User: The target is the mycothiol-dependent maleylpyruvate isomerase metal-binding domain-containing protein.

Target sequence: MSNLSAERSRQALTEHTRRLAEAAGAAEPDAPVPTCPGWTVADLVAHVGQTQHWVADIVEHRIADPSQLPTEMAEVPTDASAWPAWLVDGGARVVAAFDDAALVEPVFNAAGDDRTGGVFWLQSQLNEAVIHGYDAAAAAVGDIAVDFDIDADVAAELITNHLAMLTSPTWAALRPESAMAVGGAGESLHWHADDLDASGEWLIERGTDGATWQPGHGTADATVRGPAGVLLLILTRRLPLSAVSPDVVRLDGDAELVGHWVANTAHIAD

Starting nanobody: DVQLQASGGGSVQAGGSLRLSCVASQNKSAGSAMGWYRQVPGSQRERVALIIFGVIDYAGSVEGRFTISRDNAKNSIYLQMNNLKPEDSAVYYCRARTRKEYWGQGTQVTVSS

Folding the sequences together gives this model.
Amino acid sequence: MSNLSAERSRQALTEHTRRLAEAAGAAEPDAPVPTCPGWTVADLVAHVGQTQHWVADIVEHRIADPSQLPTEMAEVPTDASAWPAWLVDGGARVVAAFDDAALVEPVFNAAGDDRTGGVFWLQSQLNEAVIHGYDAAAAAVGDIAVDFDIDADVAAELITNHLAMLTSPTWAALRPESAMAVGGAGESLHWHADDLDASGEWLIERGTDGATWQPGHGTADATVRGPAGVLLLILTRRLPLSAVSPDVVRLDGDAELVGHWVANTAHIAD
Amino acid sequence: DVQLQASGGGSVQAGGSLRLSCVASQNKSAGSAMGWYRQVPGSQRERVALIIFGVIDYAGSVEGRFTISRDNAKNSIYLQMNNLKPEDSAVYYCRARTRKEYWGQGTQVTVSS
Repeated sequence: MSNLSAERSRQALTEHTRRLAEAAGAAEPDAPVPTCPGWTVADLVAHVGQTQHWVADIVEHRIADPSQLPTEMAEVPTDASAWPAWLVDGGARVVAAFDDAALVEPVFNAAGDDRTGGVFWLQSQLNEAVIHGYDAAAAAVGDIAVDFDIDADVAAELITNHLAMLTSPTWAALRPESAMAVGGAGESLHWHADDLDASGEWLIERGTDGATWQPGHGTADATVRGPAGVLLLILTRRLPLSAVSPDVVRLDGDAELVGHWVANTAHIAD
Repeated sequence: DVQLQASGGGSVQAGGSLRLSCVASQNKSAGSAMGWYRQVPGSQRERVALIIFGVIDYAGSVEGRFTISRDNAKNSIYLQMNNLKPEDSAVYYCRARTRKEYWGQGTQVTVSS
């Protein structure tokens, strides 16, 4: 279940879409996205905008049957000067689609877990806006390490969403080798967002049948502690732990376990 | 500027299995959509299995028999085809849609009775 209210999620989605559009507009269309190897800014814009319209179609039409998912992608404006407005308009369409009825009525849930499809897609779109907002900012600066403010409550929601996706049936079916790599013999990790109260902790266990996780504090083979926004960027491999001051993020315990987890679970350009 | 190389086709008796591979020249396979289409001479290409923004979609005629998967480290997608039937015989094409649409050259699958 989401710890972020629907209204807070819609507000954050709107804000981060605006920031993404602004950063993408400040970058050259052919500029590389340093956090998404192989992508240019044009590729990033296309991905975000096409996802916005694709998800909006699913939610607006209450598509619950995966055989009825749209197979056509929205056309990307050919003039790069139109991209910021196109992204803002796509975000507004997505936000409008996530009314209270959409969050409880049957809609396809791509994770295959027990969330309603509307909740799943709202969280997925917030993740797209925040993480690709970082990617756009990095492209505009030309550096993988940029100052990027993510409110702690939003970052914690996205860390939870990241772990929910990694442990979902859909992840295992789509990426069987990655799913095997995160299995283990009971190794544990603890991630602790120190700018939140009780809702900023996650305990992960690498079992023989794959990884599991739960919210909360526990003893672990490794603990990573720091601001929620920075932890999110580390977990999604947007910011290497080695690029962060130990005064900001502290690792206690098995550093190789943390490195292995991030290397095998982060989504880059996805 | 994305090149797609499909492989793994061949001849098999009904009930057999084949595994198709598609390797992309760049790590843009996750951008929007990637997957498999097939074509019998004289017909239009038809959808077989797609990954659309990380979501798997199968045509009804292959669901339960075919499995699509992805290996991002190798910039690859795969199609495991089990319990093959003569009506599965076709040229199988890999497709990627990012800003642009890209097609592989295809690989022939022939299923004999």

Advisor: Every structure and change in binding described here is a computer prediction, not a laboratory measurement.

User: Numbering the nanobody sequentially, how would you characterise the impact of T98G on the bound state?

Advisor: The bound state is predicted to be stabilised. Thr98, in the binder's CDR3, only grazes Gln50 on a target helix, whereas Gly98 hydrogen-bonds to it through the backbone. The binder's Ser32 also gains contact with the target's Met73. Removing the branched side chain probably lets the loop approach more closely. This design becomes the incumbent.

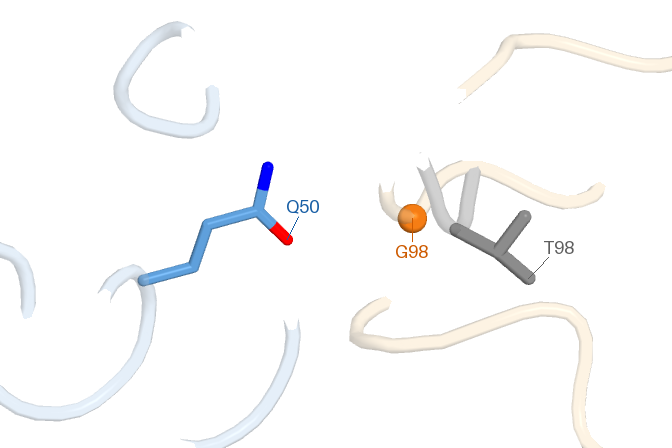
T98G beside the target's Gln50, with the old side chain gray, the new one orange and target residues blue. Only one of the repeated predictions is pictured each time, with dashes for its possible hydrogen bonds; a bond that most other predictions lack is treated as absent in the text.

User: In what direction, if any, would N27G/S29T/S32D/R99G move binding?

Advisor: Downward, in the prediction. In CDR1, Asp32 trades serine's hydrogen bond to the target's Gln50 and contact with Met73 for a bond and contact with His47. In CDR3, Gly99 gives up arginine's packing against the target's Ala42 and Ala46. Positions 27 and 29 are marginal before and after. Lost packing may matter, but no single substitution can be blamed, and the incumbent stays.

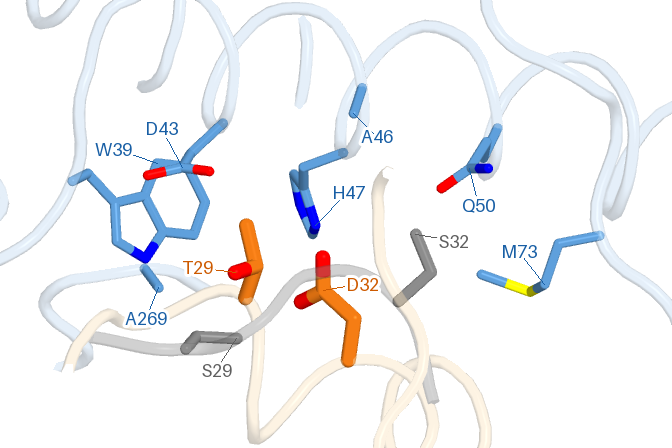
S32D and S29T, with target residues including Trp39, His47, Gln50 and Met73.

User: Does R97Q make the association less stable?

Advisor: No, it is predicted to become more stable. Arg97 in CDR3 lies against the target's Met73 and forms a salt bridge with Glu75. Gln97 loses the bridge but keeps the packing, and hydrogen-bonds to the backbone of the target's Thr71 and Met73. The binder's Ala33 and Ile52 also close in on Met73, while some contacts with the target's Leu174 and Pro176 disappear. The shorter amide seems to suit this loop's exposed backbone. R97Q joins T98G in the incumbent.

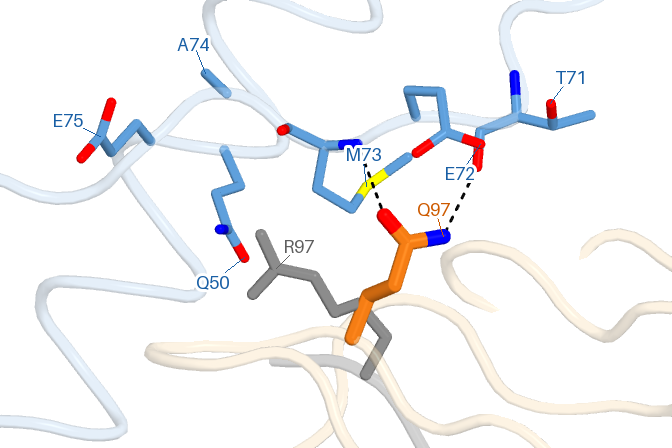
R97Q with the target's Gln50 and the stretch from Thr71 to Glu75.

User: Good or bad for binding: Q97L?

Advisor: Very bad, by the prediction. Leu97 still touches the target's Met73, but its hydrocarbon side chain cannot make either hydrogen bond. The binder's Ala33 and Ile52 also leave Met73, and contacts return at the target's Leu174. Hydrophobic contact alone is apparently not enough here, so Gln97 stays.

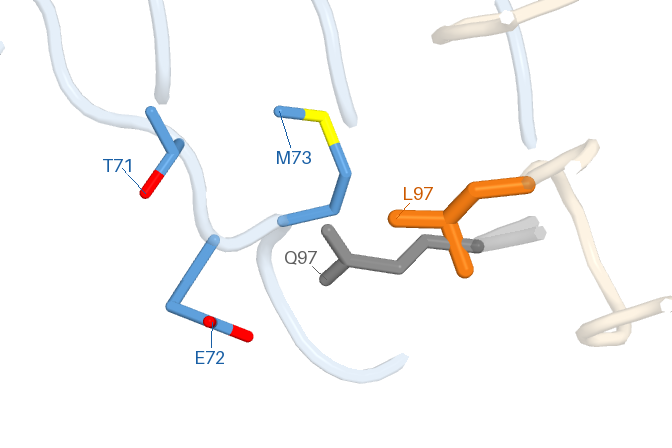
Q97L next to the target's Thr71, Glu72 and Met73.

User: Indicate whether K28I/A30G/D57N/Q97R raises, lowers or preserves binding.

Advisor: It lowers predicted binding. Ile28 loses lysine's faint touch on the target's Gly38. Gly30 gains a backbone hydrogen bond to the target's His47, and Asn57 in CDR2 bonds to the backbone of its Pro66. Arg97 forms a salt bridge with the target's Glu72, but lacks glutamine's backbone bonds and Met73 packing. That loss is a plausible cause, though this round does not isolate it. None is kept.

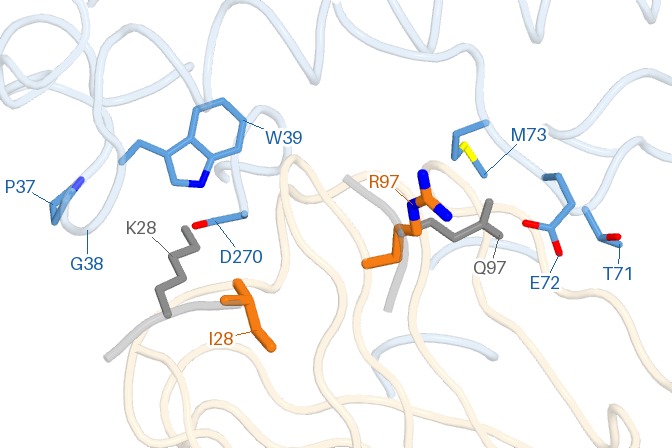
Q97R and K28I, with target residues including Gly38, Thr71, Glu72 and Met73.

User: What is the impact of A33L on the bound state?

Advisor: The modelled bound state is essentially unaltered. Ala33 in CDR1 rests against the target's Met73, while the larger Leu33 meets Thr71. The binder's Gln97 loses its bond to the Thr71 backbone, but its Arg95 picks one up, and its Ile52 leaves Met73. Gains and losses seem to cancel, and the incumbent keeps Ala33.

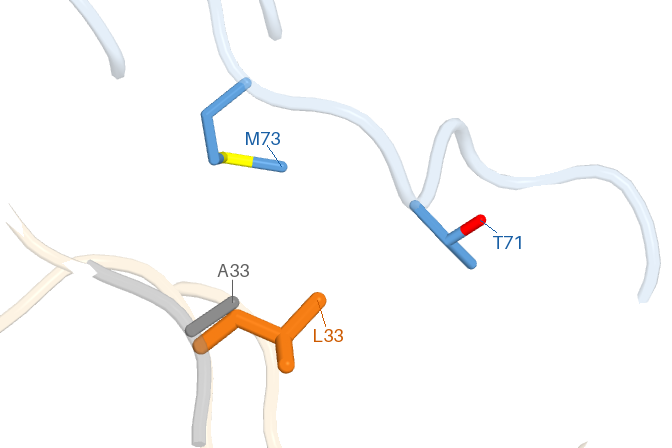
A33L with the target's Thr71 and Met73.

User: Which way, if any, would F53Y/I56H/Q97Y/G98T move binding?

Advisor: Sharply downward, in the prediction. In the incumbent, Phe53 in CDR2 nestles among the target's His47, Gln50, Thr51, Trp54 and Met73, and Ile56 touches Leu174. The binder's Gln97 and Gly98 supply hydrogen bonds. The variant cannot be placed reliably on the target, so its contacts offer no explanation. It does reverse one earlier gain and overwrite the other, and it is discarded.

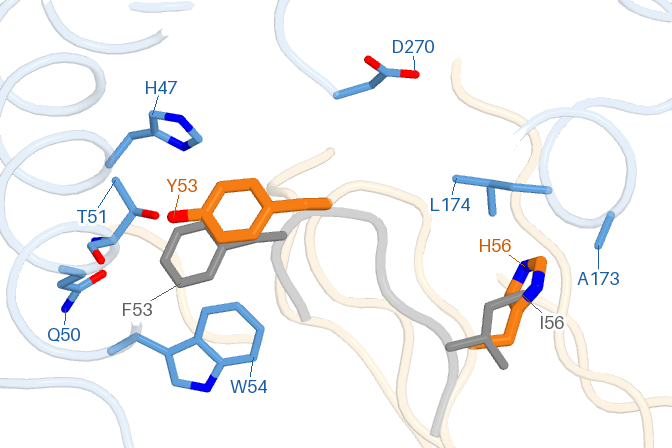
F53Y and I56H laid onto the earlier design's pose, with target residues including His47, Trp54 and Leu174.

User: Does F53M make the association less stable?

Advisor: Yes, much less stable, as modelled. Met53 still reaches the target's His47, Thr51 and Trp54, but not Gln50 or Met73. The binder's Ala33 also loses Met73, and its Gln97 loses the bond to Thr71. A flexible chain probably cannot fill this site as a broad, flat ring does. Phe53 stays.

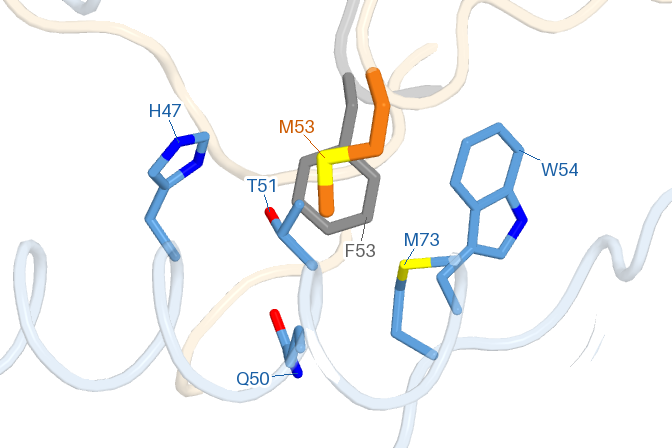
F53M among the target's His47, Gln50, Thr51, Trp54 and Met73.

User: Is S32D on its own good or bad for binding?

Advisor: Neither, according to the prediction. Ser32 hydrogen-bonds to the target's Gln50 and touches Met73, while Asp32 bonds to and leans on His47. The binder's Gln97 loses its Thr71 bond, but new contacts with the target's Asp43, Ala46 and Glu72 may compensate. This suggests Asp32 alone does not account for the second round's decline, although the background differs. The incumbent keeps serine.

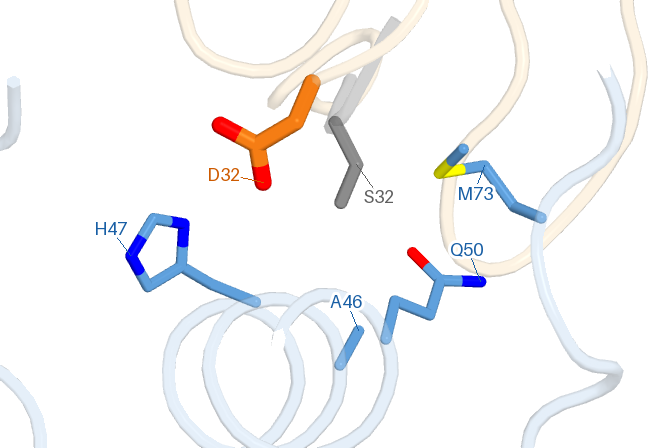
S32D with the target's Ala46, His47, Gln50 and Met73.

User: Does F53E raise, lower or preserve binding?

Advisor: It lowers predicted binding greatly. Glu53 hydrogen-bonds to the target's His47 and Thr51 and touches Trp54, but loses the ring's contacts with Gln50 and Met73. The binder's Gln97 again lets go of Thr71. The new bonds apparently cannot repay the lost packing and the likely cost of partly burying a charge. Phe53 is retained.

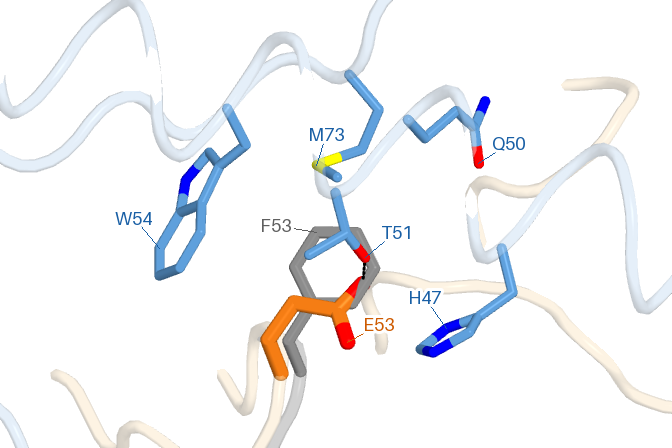
F53E among the target's His47, Gln50, Thr51, Trp54 and Met73.

User: How would you characterise the impact of S29T/A30S/V55L/R99V?

Advisor: The bound state is predicted to be stabilised. In CDR2, Val55 touches the target's Trp54 and Phe108, whereas Leu55 meets Ala110. Val99 keeps arginine's contact with the target's Ala42, using a compact, uncharged side chain. Thr29 loses a light touch on the target's Trp39, and Ser30 gains one on Asp43. These modest shifts do not clearly explain the gain or single out a cause. All four enter the incumbent.

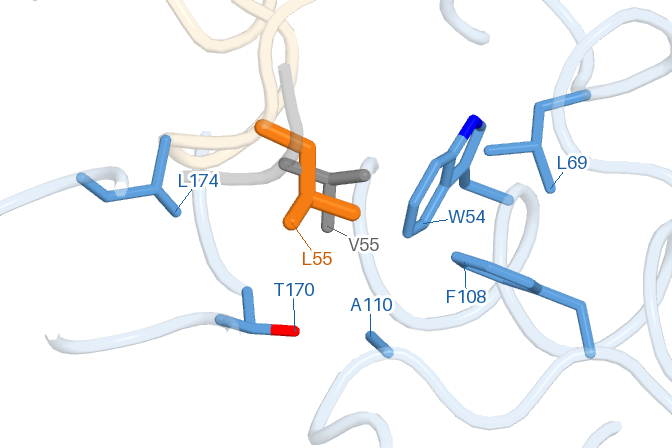
V55L with target residues including Trp54, Phe108 and Ala110.

User: In what direction would G31M/S32N/L55I/K100N move binding, if at all?

Advisor: Downward, as computed. The binder's positions 31 and 100 make no lasting contact before or after. Asn32 keeps the hydrogen bond to the target's Gln50 and adds one to His47, but leaves Met73. Ile55 keeps the target's Ala110 and adds Trp54. The contacts do not explain the decline, though replacing Gly31 could restrict the shape of CDR1. The incumbent stands.

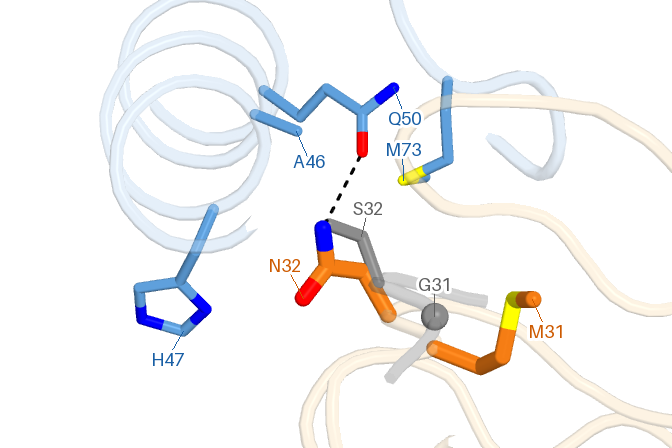
S32N and G31M near the target's Ala46, His47, Gln50 and Met73.

User: Does Q97R alone make the association less stable?

Advisor: Yes, it is predicted to be far less stable. Arg97 still lies against the target's Met73, but swaps glutamine's two backbone bonds for one to Ala74. The binder's Ala33 loses Met73 too. As in the third round, glutamine's length and amide seem the better match for this loop, and it stays.

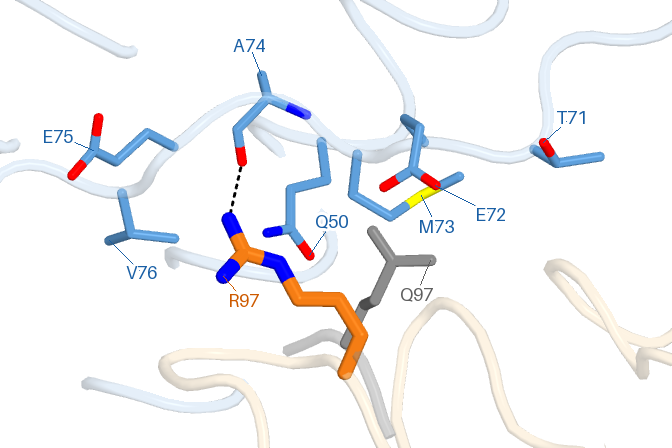
Q97R with the target's Gln50 and the stretch from Thr71 to Val76.

User: Good or bad for binding: S32H?

Advisor: Bad, in the prediction. His32 keeps serine's hydrogen bond and contact with the target's Gln50 but loses Met73. Aspartate also lost Met73 without penalty, so the ring's bulk, or the lack of compensating contacts, may be the problem. Ser32 stays.

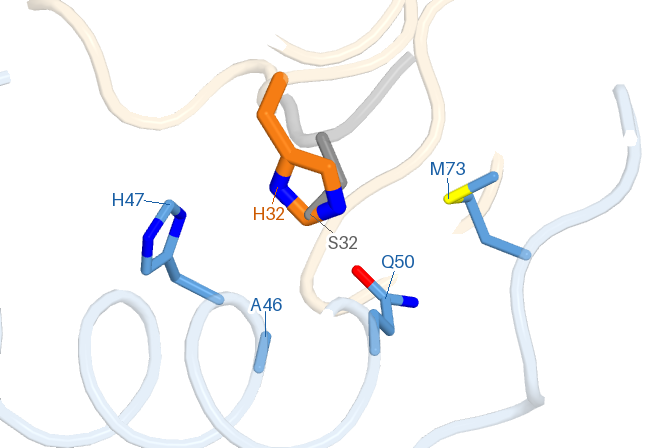
S32H with the target's Ala46, His47, Gln50 and Met73.

User: Which design is best overall?

Advisor: The incumbent carrying S29T/A30S/V55L/R97Q/T98G/R99V. It is predicted to bind far better than the start, and its interface is modelled with confidence.

Final sequence: DVQLQASGGGSVQAGGSLRLSCVASQNKTSGSAMGWYRQVPGSQRERVALIIFGLIDYAGSVEGRFTISRDNAKNSIYLQMNNLKPEDSAVYYCRAQGVKEYWGQGTQVTVSS

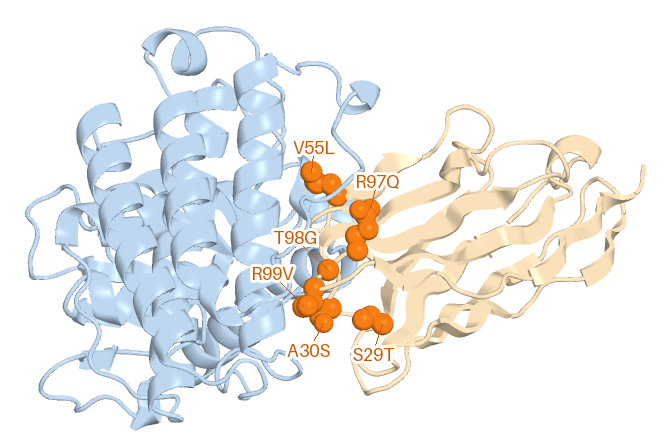
The whole final complex, with the target pale blue, the binder pale orange and side chains that differ from the start as orange spheres.

User: What does this target want from a binder?

Advisor: The predictions favor a binder that grips both the helix bearing His47, Gln50, Thr51 and Trp54 and the loop from Thr71 to Met73. On the binder, that means a phenylalanine ring at 53 spanning the two, glutamine at 97 to bond with the loop's backbone, and glycine at 98 to bring its own backbone to Gln50.

A small polar residue suits 32, and 33 accepts alanine or leucine. The binder's Leu50 and Ile52 add packing against Thr71, and Leu55 and Val99 add hydrophobic contacts, though their individual worth is untested. Salt bridges join the binder's Lys28 and Arg95 to the target's Asp43 and Glu72.

The predictions disfavor methionine or glutamate at 53, leucine or arginine at 97, threonine at 98 and histidine at 32. Extra hydrogen bonds or salt bridges do not reliably make up for disturbing the fit around the target's Gln50 and Met73.